A phenylalanine on a loop near the target's N terminus is the landmark of this site. Nearby lie a strand whose backbone is open to hydrogen bonding and a helix bearing acidic side chains. The target is a barstar (barnase inhibitor) domain-containing protein from Betaproteobacteria, and its partner is a 91-residue minibinder. All structures and effects on binding described here are computed, and none has been tested by experiment.

Target sequence: MRTESPMKNAIHSFKTESTLTLDLKGVRSKKALMEALGTSLKLPKHYGQNWDAFADCVMDADWAKAAGYTVLVLDSAAAQKRFGEDWDTLTDILEEACDWWGERDKAFHVVMA

Starting binder: GIIRLPIKSGKKRIELEINSSPEASAESLQRALSELAEKLGLPEFARALEGKSPEDLKEAVDRAFEEGLLSDSEANFFMALLDWVEKMLSQ

The predicted pose of the binder on its target:
């Protein structure tokens, strides 16, 4: 007869470090945005804090070591109004990353919350 | 009101819409997630969501993963989405 397993309370194995949260609440300058990208998306220390560097990092196999990624971008409506063209550039790069990794059989999800 | 969440998954663009009014939010959330699952090519998971109350949706994700209906990355995605939506609806 099977008994109760003490391991039933274990954390789900699919909750991995592949969920990245970019919280833009209170991020009010391009400098702060570039810093938030580096910190929140765990970009390497050599990340040059510009859009070309950001794109290179998020489409680099050395960065994308997890089986898949979910990027949750918080405060998106306010950030869109605040950043204008820079918001368009951010979202273009994130969407390009979705296409890039999808073609390479790595899951990549972006949610604008 | 209406919560709108633009989502990009691979080459697919989806806008998730959830009616956040207290009287509609439970059915709206279940329907929105089911429609999202269908658009992502996960029809068996979409059916598993039918009739689920909001408090049962996370268990449905876990069960779908254990049954092989969701990959690790897909389960992670739905769980992260549910965590955020439930927080917003509890405001």
């Amino acid at each position: 007869m099977r008994t109760e397993s003490p391991m039933k309370n274990a954390i789900h194995s699919f909750k991995t470090e592949s969920t990245l949260t970019l919280d833009l609440k209170g991020v009010r300058s391009k400098k702060a945005l570039m810093e938030a990208l580096g910190t929140s998306l765990k970009l390497p220390k050599h990340y040059g804090q510009n859009w070309d560097a950001f794109a290179d990092c998020v489409m680099d196999a050395d960065w994308a070591k997890a089986a898949g990624y979910t990027v949750l971008v918080l405060d998106s409506a306010a950030a869109q109004k605040r950043f204008g063209e820079d918001w368009d550039t951010l979202t273009d790069i994130l969407e390009e990353a979705c296409d890039w990794w999808g073609e390479r059989d790595k899951a990549f999800h972006v949610v604008m919350a | 009101g209406i919560i709108r969440l633009p989502i990009k998954s691979g080459k697919k663009r989806i806008e998730l819409e959830i009616n956040s009014s207290p009287e509609a939010s439970a059915e709206s959330l279940q329907r929105a997630l089911s429609e999202l699952a269908e658009k992502l090519g996960l029809p068996e998971f979409a059916r598993a969501l039918e009739g689920k109350s909001p408090e049962d949706l996370k268990e449905a994700v876990d069960r779908a993963f254990e049954e092989g209906l969701l990959s690790d990355s897909e389960a992670n995605f739905f769980m992260a989405l549910l965590d955020w939506v439930e927080k917003m609806l509890s405001q």

The binder's first strand pairs with the target strand around V110 and M112, while its fourth helix lies against the target's landmark F14, along with H109, L74 and A113. Each round mutates the parent, meaning the best design so far.

Round 1 evaluates I7W, which is predicted to hurt binding badly. In the parent, I7 on the first strand rests against target V111. With tryptophan there, the complex can no longer be modelled reliably, which suggests that the space beside the paired strands is too small for an indole ring.

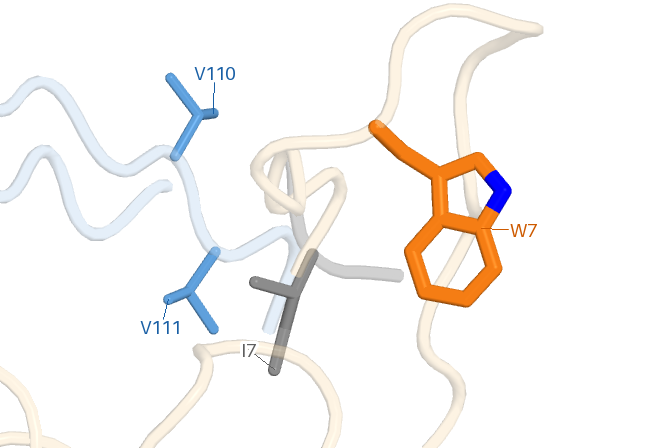
I7W laid onto the parent's pose, with the old side chain in gray, the new one in orange and target V110 and V111 in blue. Dashes in these pictures mark polar contacts in a single prediction; the text follows the consensus of the predictions, so the two can differ.

In round 2, the F77Y variant's predicted engagement with the target fades sharply. F77, on the binder's fourth helix, lies against target H109, and the tyrosine variant finds no convincing placement. The only addition is a hydroxyl, which may lack room or a hydrogen-bonding partner.

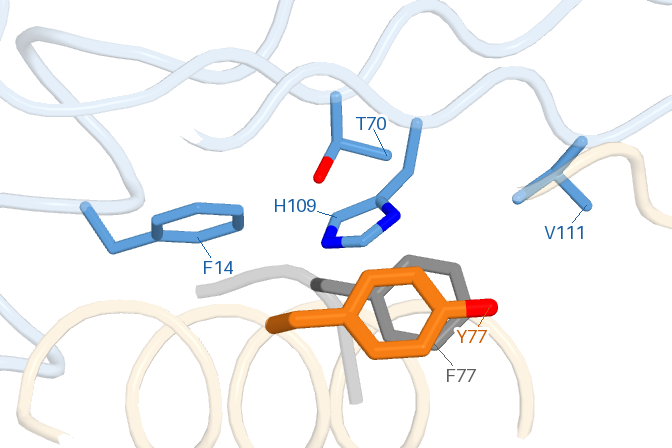
F77Y with target F14, T70, H109 and V111.

The K8H variant of round 3 is expected to bind less tightly than the parent. Binder K8 runs along target E95 and C98 and forms a salt bridge with D99. Histidine keeps the backbone hydrogen bond to target V110 and gains a hydrogen bond to E95, but loses C98 and D99. A shorter, mostly neutral side chain seems a poorer match for this acidic helix.

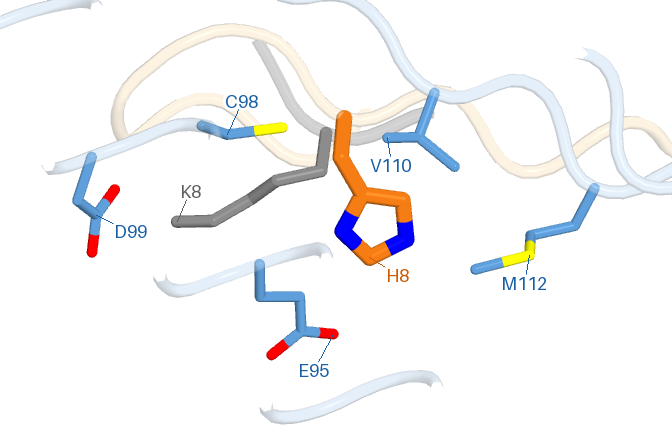
K8H with target E95, C98, D99, V110 and M112.

If F77P is applied in round 4, predicted binding drops steeply. The ring that met target H109 is gone, and no dependable pose emerges. Proline also lacks the amide hydrogen that a helix relies on, so the damage may extend to the binder's fold.

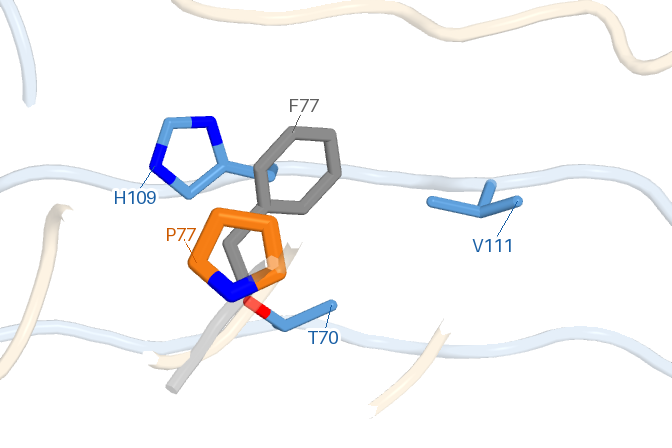
F77P with target T70, H109 and V111.

Round 5 tests R13E, which greatly harms computed binding. R13, on the binder's second strand, forms a salt bridge with target E95. Glutamate puts a negative charge beside that same carboxylate, and binder K8 also loses its contact with E95. Turning attraction into repulsion is the likely cause.

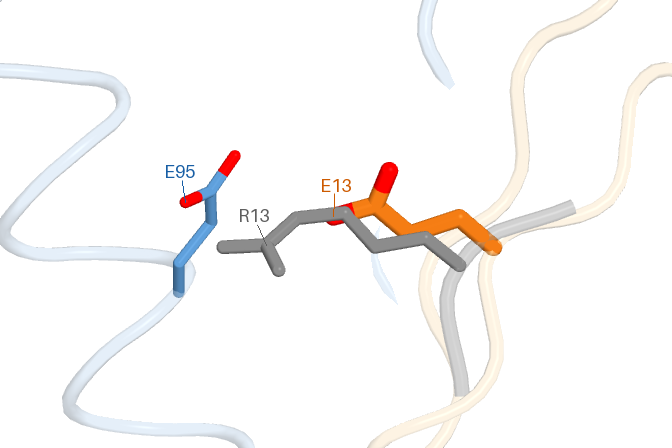
R13E with target E95.

With F77W in round 6, modelled engagement falls away severely. Tryptophan remains aromatic, yet the parent's contact with target H109 gives way to an uncertain complex. Taken with tyrosine and proline, this points to a space closely fitted to phenylalanine.

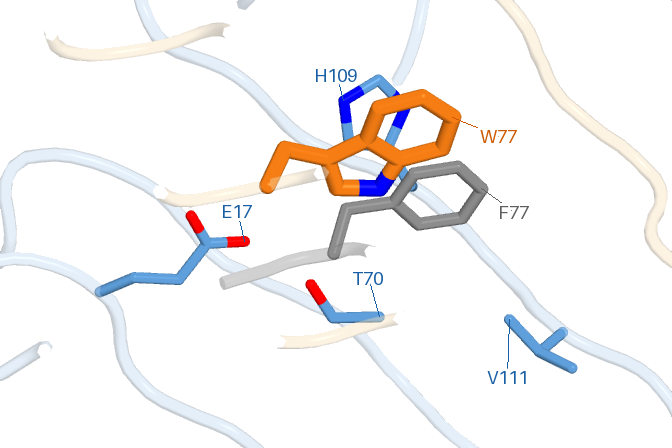
F77W with target E17, T70, H109 and V111.

The P6L variant of round 7 is expected to bind more tightly than the parent, and it is carried forward. Like proline, leucine touches target M112 and shares a backbone hydrogen bond with it. Elsewhere, binder S73 gains a hydrogen bond to target E17, while binder D72 comes near that residue's like charge. The local contacts do not explain the gain, though leucine may allow a more regular strand.

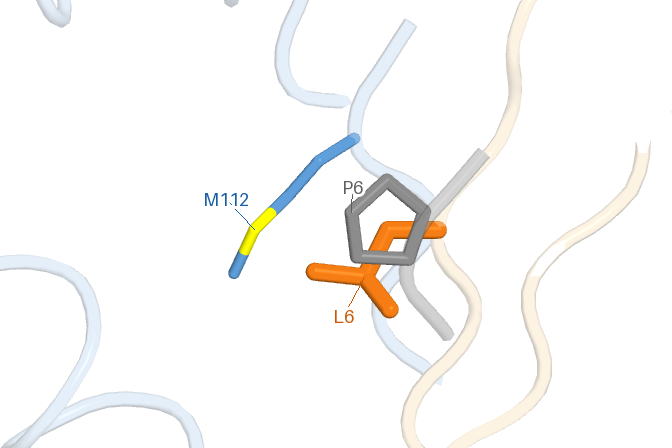
P6L with target M112.

When D72E is applied in round 8, predicted binding goes up, and the mutation joins P6L in the parent. Glutamate still leans on target F14 and no longer presses against E17, although the charges remain close. On the binder's third helix, D62 gains contacts with target I11 and H12, including a hydrogen bond to the H12 backbone. The benefit may come from this wider adjustment.

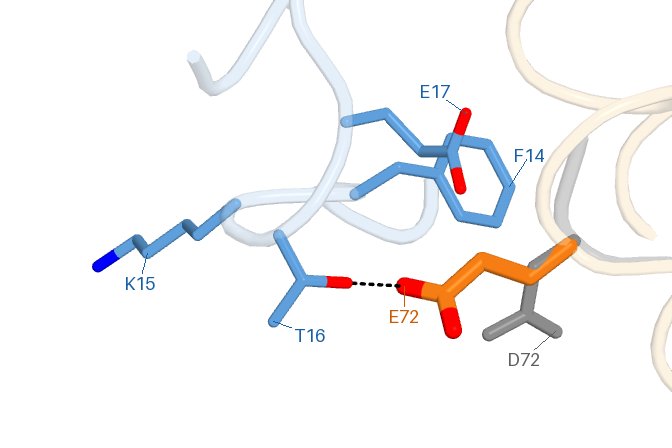
D72E with target F14, K15, T16 and E17.

Round 9 examines S73L, which is predicted to weaken binding greatly. Binder S73 donates a hydrogen bond to target E17, whereas leucine cannot and instead meets target A67 and A107. Binder W84 picks up target L72, but binder D62 loses its hold on target H12. The added nonpolar contacts apparently do not repay the lost polar ones.

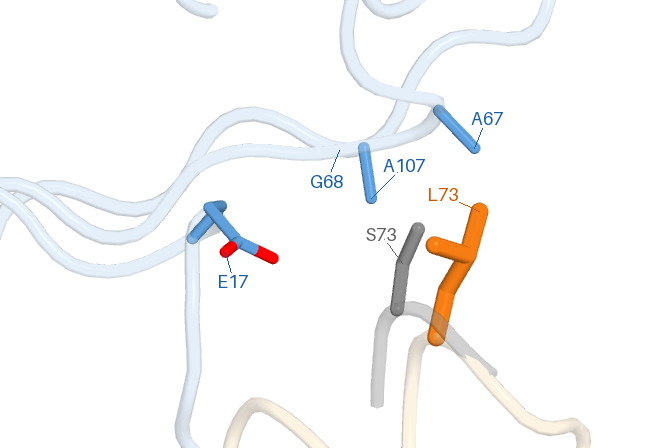
S73L with target E17, A67, G68 and A107.

In round 10, the W84L variant's computed engagement intensifies, making P6L/D72E/W84L the parent. Tryptophan covers target L74 and A113, and leucine keeps only L74. However, binder L81 now reaches target V111, and binder M88 takes over target A113. The smaller side chain plausibly lets the fourth helix settle more evenly onto this hydrophobic surface.

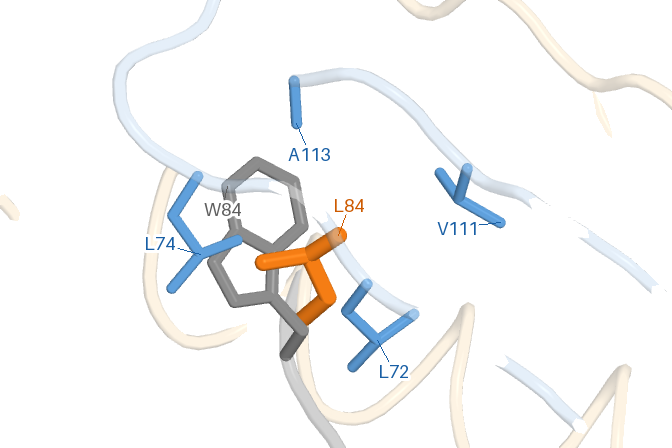
W84L with target L72, L74, V111 and A113.

The D56Q variant of round 11 is expected to bind about as well as the parent, and it is not kept. Neither side chain at this third-helix position makes lasting contact with the target, so removing the charge probably has little to act on.

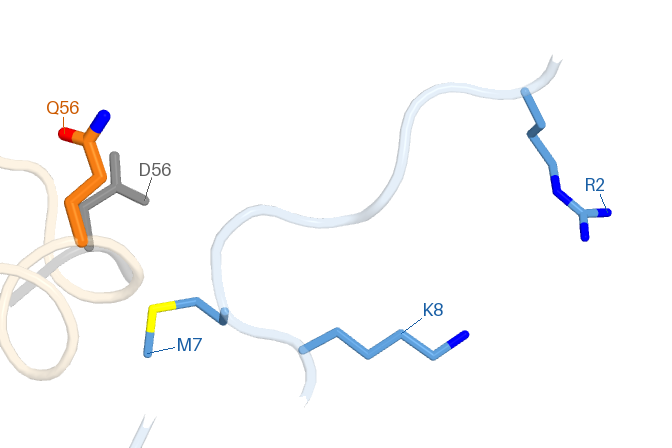
D56Q with target R2, M7 and K8.

If R4V is applied in round 12, predicted binding stays flat and the parent stands. Both arginine and valine merely graze target M112 and A113. Valine generally suits a strand, and binder L5 gains a contact with target V111, but neither feature brings a discernible benefit.

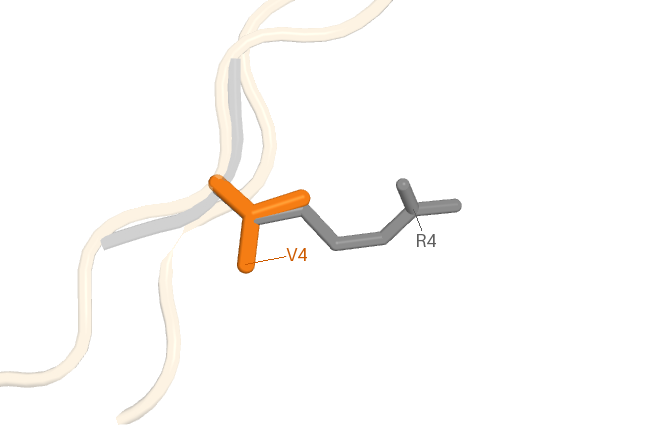
R4V, with no target residue close enough to be drawn.

Round 13 evaluates F65N, which neither helps nor hurts modelled binding and is set aside. F65, on the binder's third helix, sits against target H12 and F14, while asparagine only brushes F14. Binder D62 and E66 also lose contacts with target H12, and binder S9 loses its hydrogen bond to target H109. The contacts do not explain why these losses cost so little.

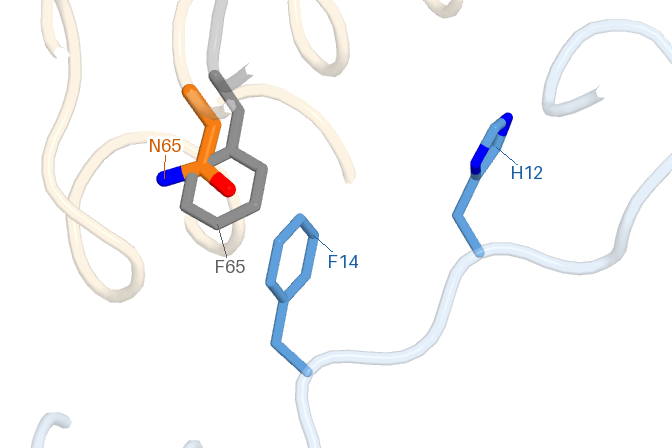
F65N with target H12 and F14.

The E59K variant's predicted engagement remains steady in round 14, leaving the parent unchanged. Either side chain only skims target I11. Unlike binder R13, this residue has no salt bridge to the target, which may be why it tolerates a reversal of charge.

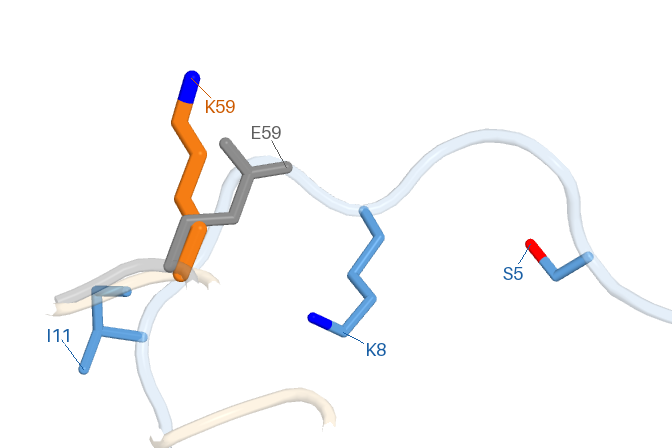
E59K with target S5, K8 and I11.

In round 15, the S9A variant is expected to match the parent, and serine is retained. Its hydrogen bond to target H109 gives way to a simple packing contact from alanine. Either the bond is worth little in competition with water, or the new contact makes up for it.

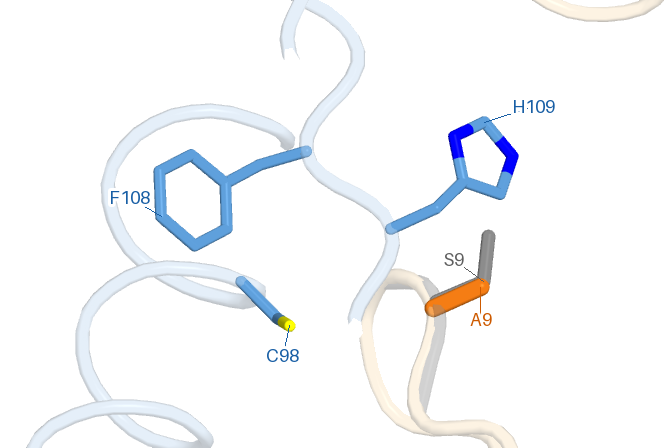
S9A with target C98, F108 and H109.

With E72V applied in round 16, computed binding stays level and the parent is kept. Valine preserves the contact with target F14 and rests against E17 without a like charge. Relief from repulsion might be expected to help, so the result suggests that this charge pairing costs little.

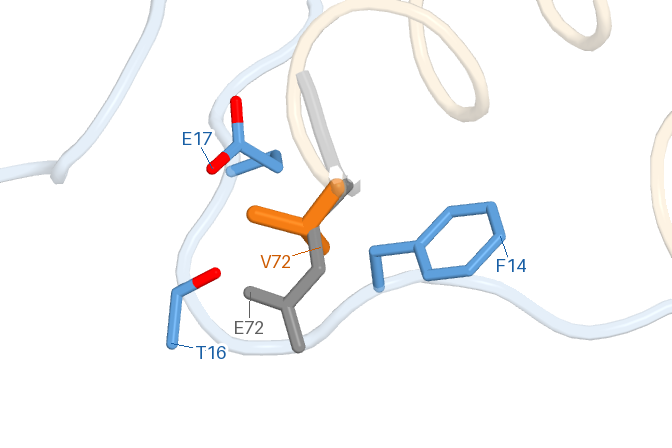
E72V with target F14, T16 and E17.

Round 17 tests E72R, which makes no clear difference to predicted binding and is not adopted. Arginine lies against target F14 and E17 without forming a salt bridge, and binder D62 loses its hydrogen bonds and packing with target H12. Glutamate, valine and arginine all reach target F14, so that shared contact may matter more than charge.

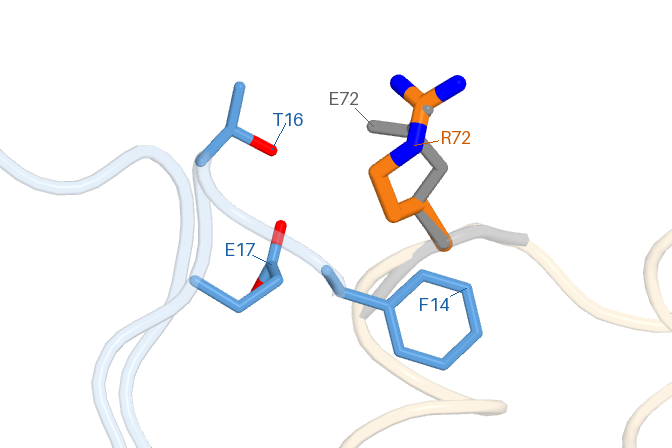
E72R with target F14, T16 and E17.

The D56W variant's modelled engagement holds steady in round 18, and aspartate stays. Where the parent has no persistent contact, tryptophan reaches target E4, S5 and P6. These lie near the tip of the chain, which may be too mobile to reward the extra contact.

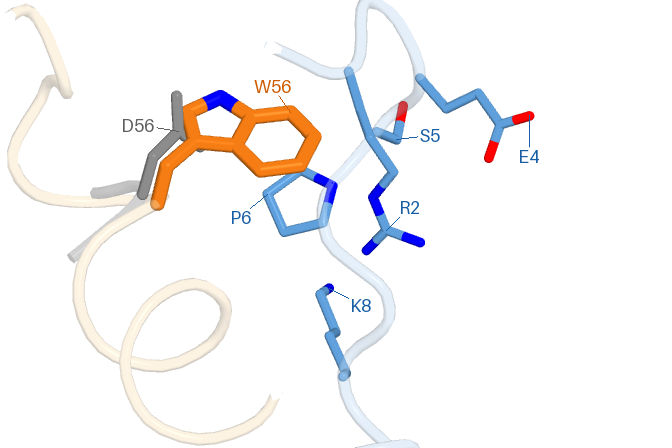
D56W with target R2, E4, S5, P6 and K8.

The G10I variant of round 19 is expected to bind far less tightly than the parent. G10, in the loop after the binder's first strand, makes only glancing contact with target C98, D99 and F108, yet isoleucine leaves no credible bound arrangement. A branched side chain may collide with the target helix or forbid a turn that glycine makes easily.

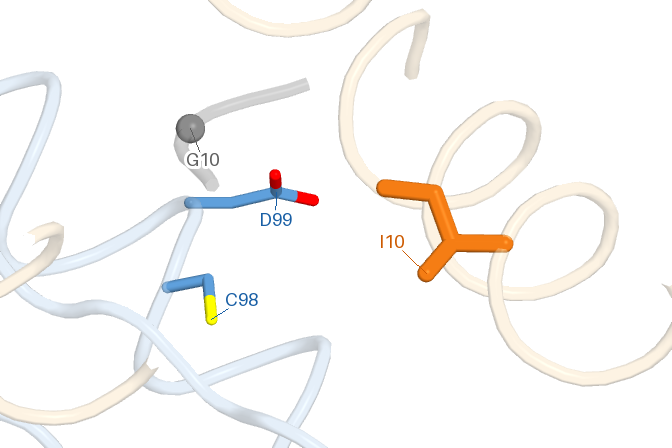
G10I laid onto the parent's pose, with target C98 and D99.

The best design overall is P6L/D72E/W84L. It is predicted to bind far better than the starting binder, and its interface is modelled with confidence.

Final binder: GIIRLLIKSGKKRIELEINSSPEASAESLQRALSELAEKLGLPEFARALEGKSPEDLKEAVDRAFEEGLLSESEANFFMALLDLVEKMLSQ

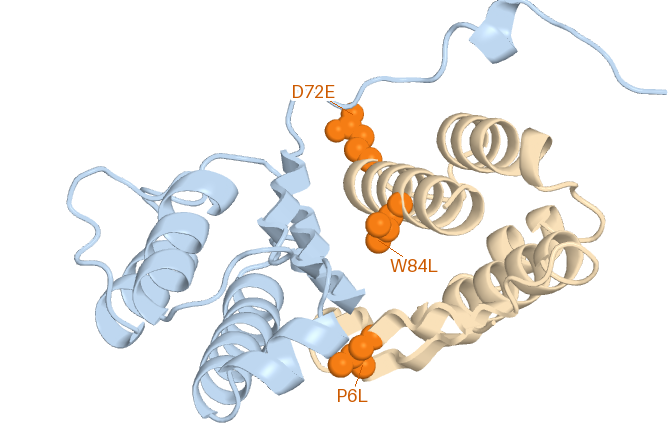
The final complex, with the target in pale blue, the binder in pale orange and the side chains changed by P6L/D72E/W84L as orange spheres.

Against this target, the predictions favor a binder that pairs a strand with the backbone at target V110 and M112 and lays a helix across the adjoining surface. On the binder's strand, they prefer leucine to proline at position 6 and isoleucine to tryptophan at 7. Facing the acidic helix around target E95, they favor the long, positive side chains of binder K8 and R13. On the fourth helix, they favor phenylalanine at 77 against target H109 and V111, a small hydrogen-bonding serine at 73 for target E17, and leucine at 84 against target L74, with binder L81 and M88 completing the hydrophobic face. Beside target F14, glutamate at binder position 72 fares better than aspartate, and valine or arginine serves about as well as glutamate.

Binder positions 4, 9, 56, 59 and 65 tolerate the mutations tried without predicted gain. The predictions argue against added bulk at binder positions 7 and 10, tyrosine, tryptophan or proline at 77, leucine at 73, and loss of positive charge near target E95, above all an acid at binder position 13.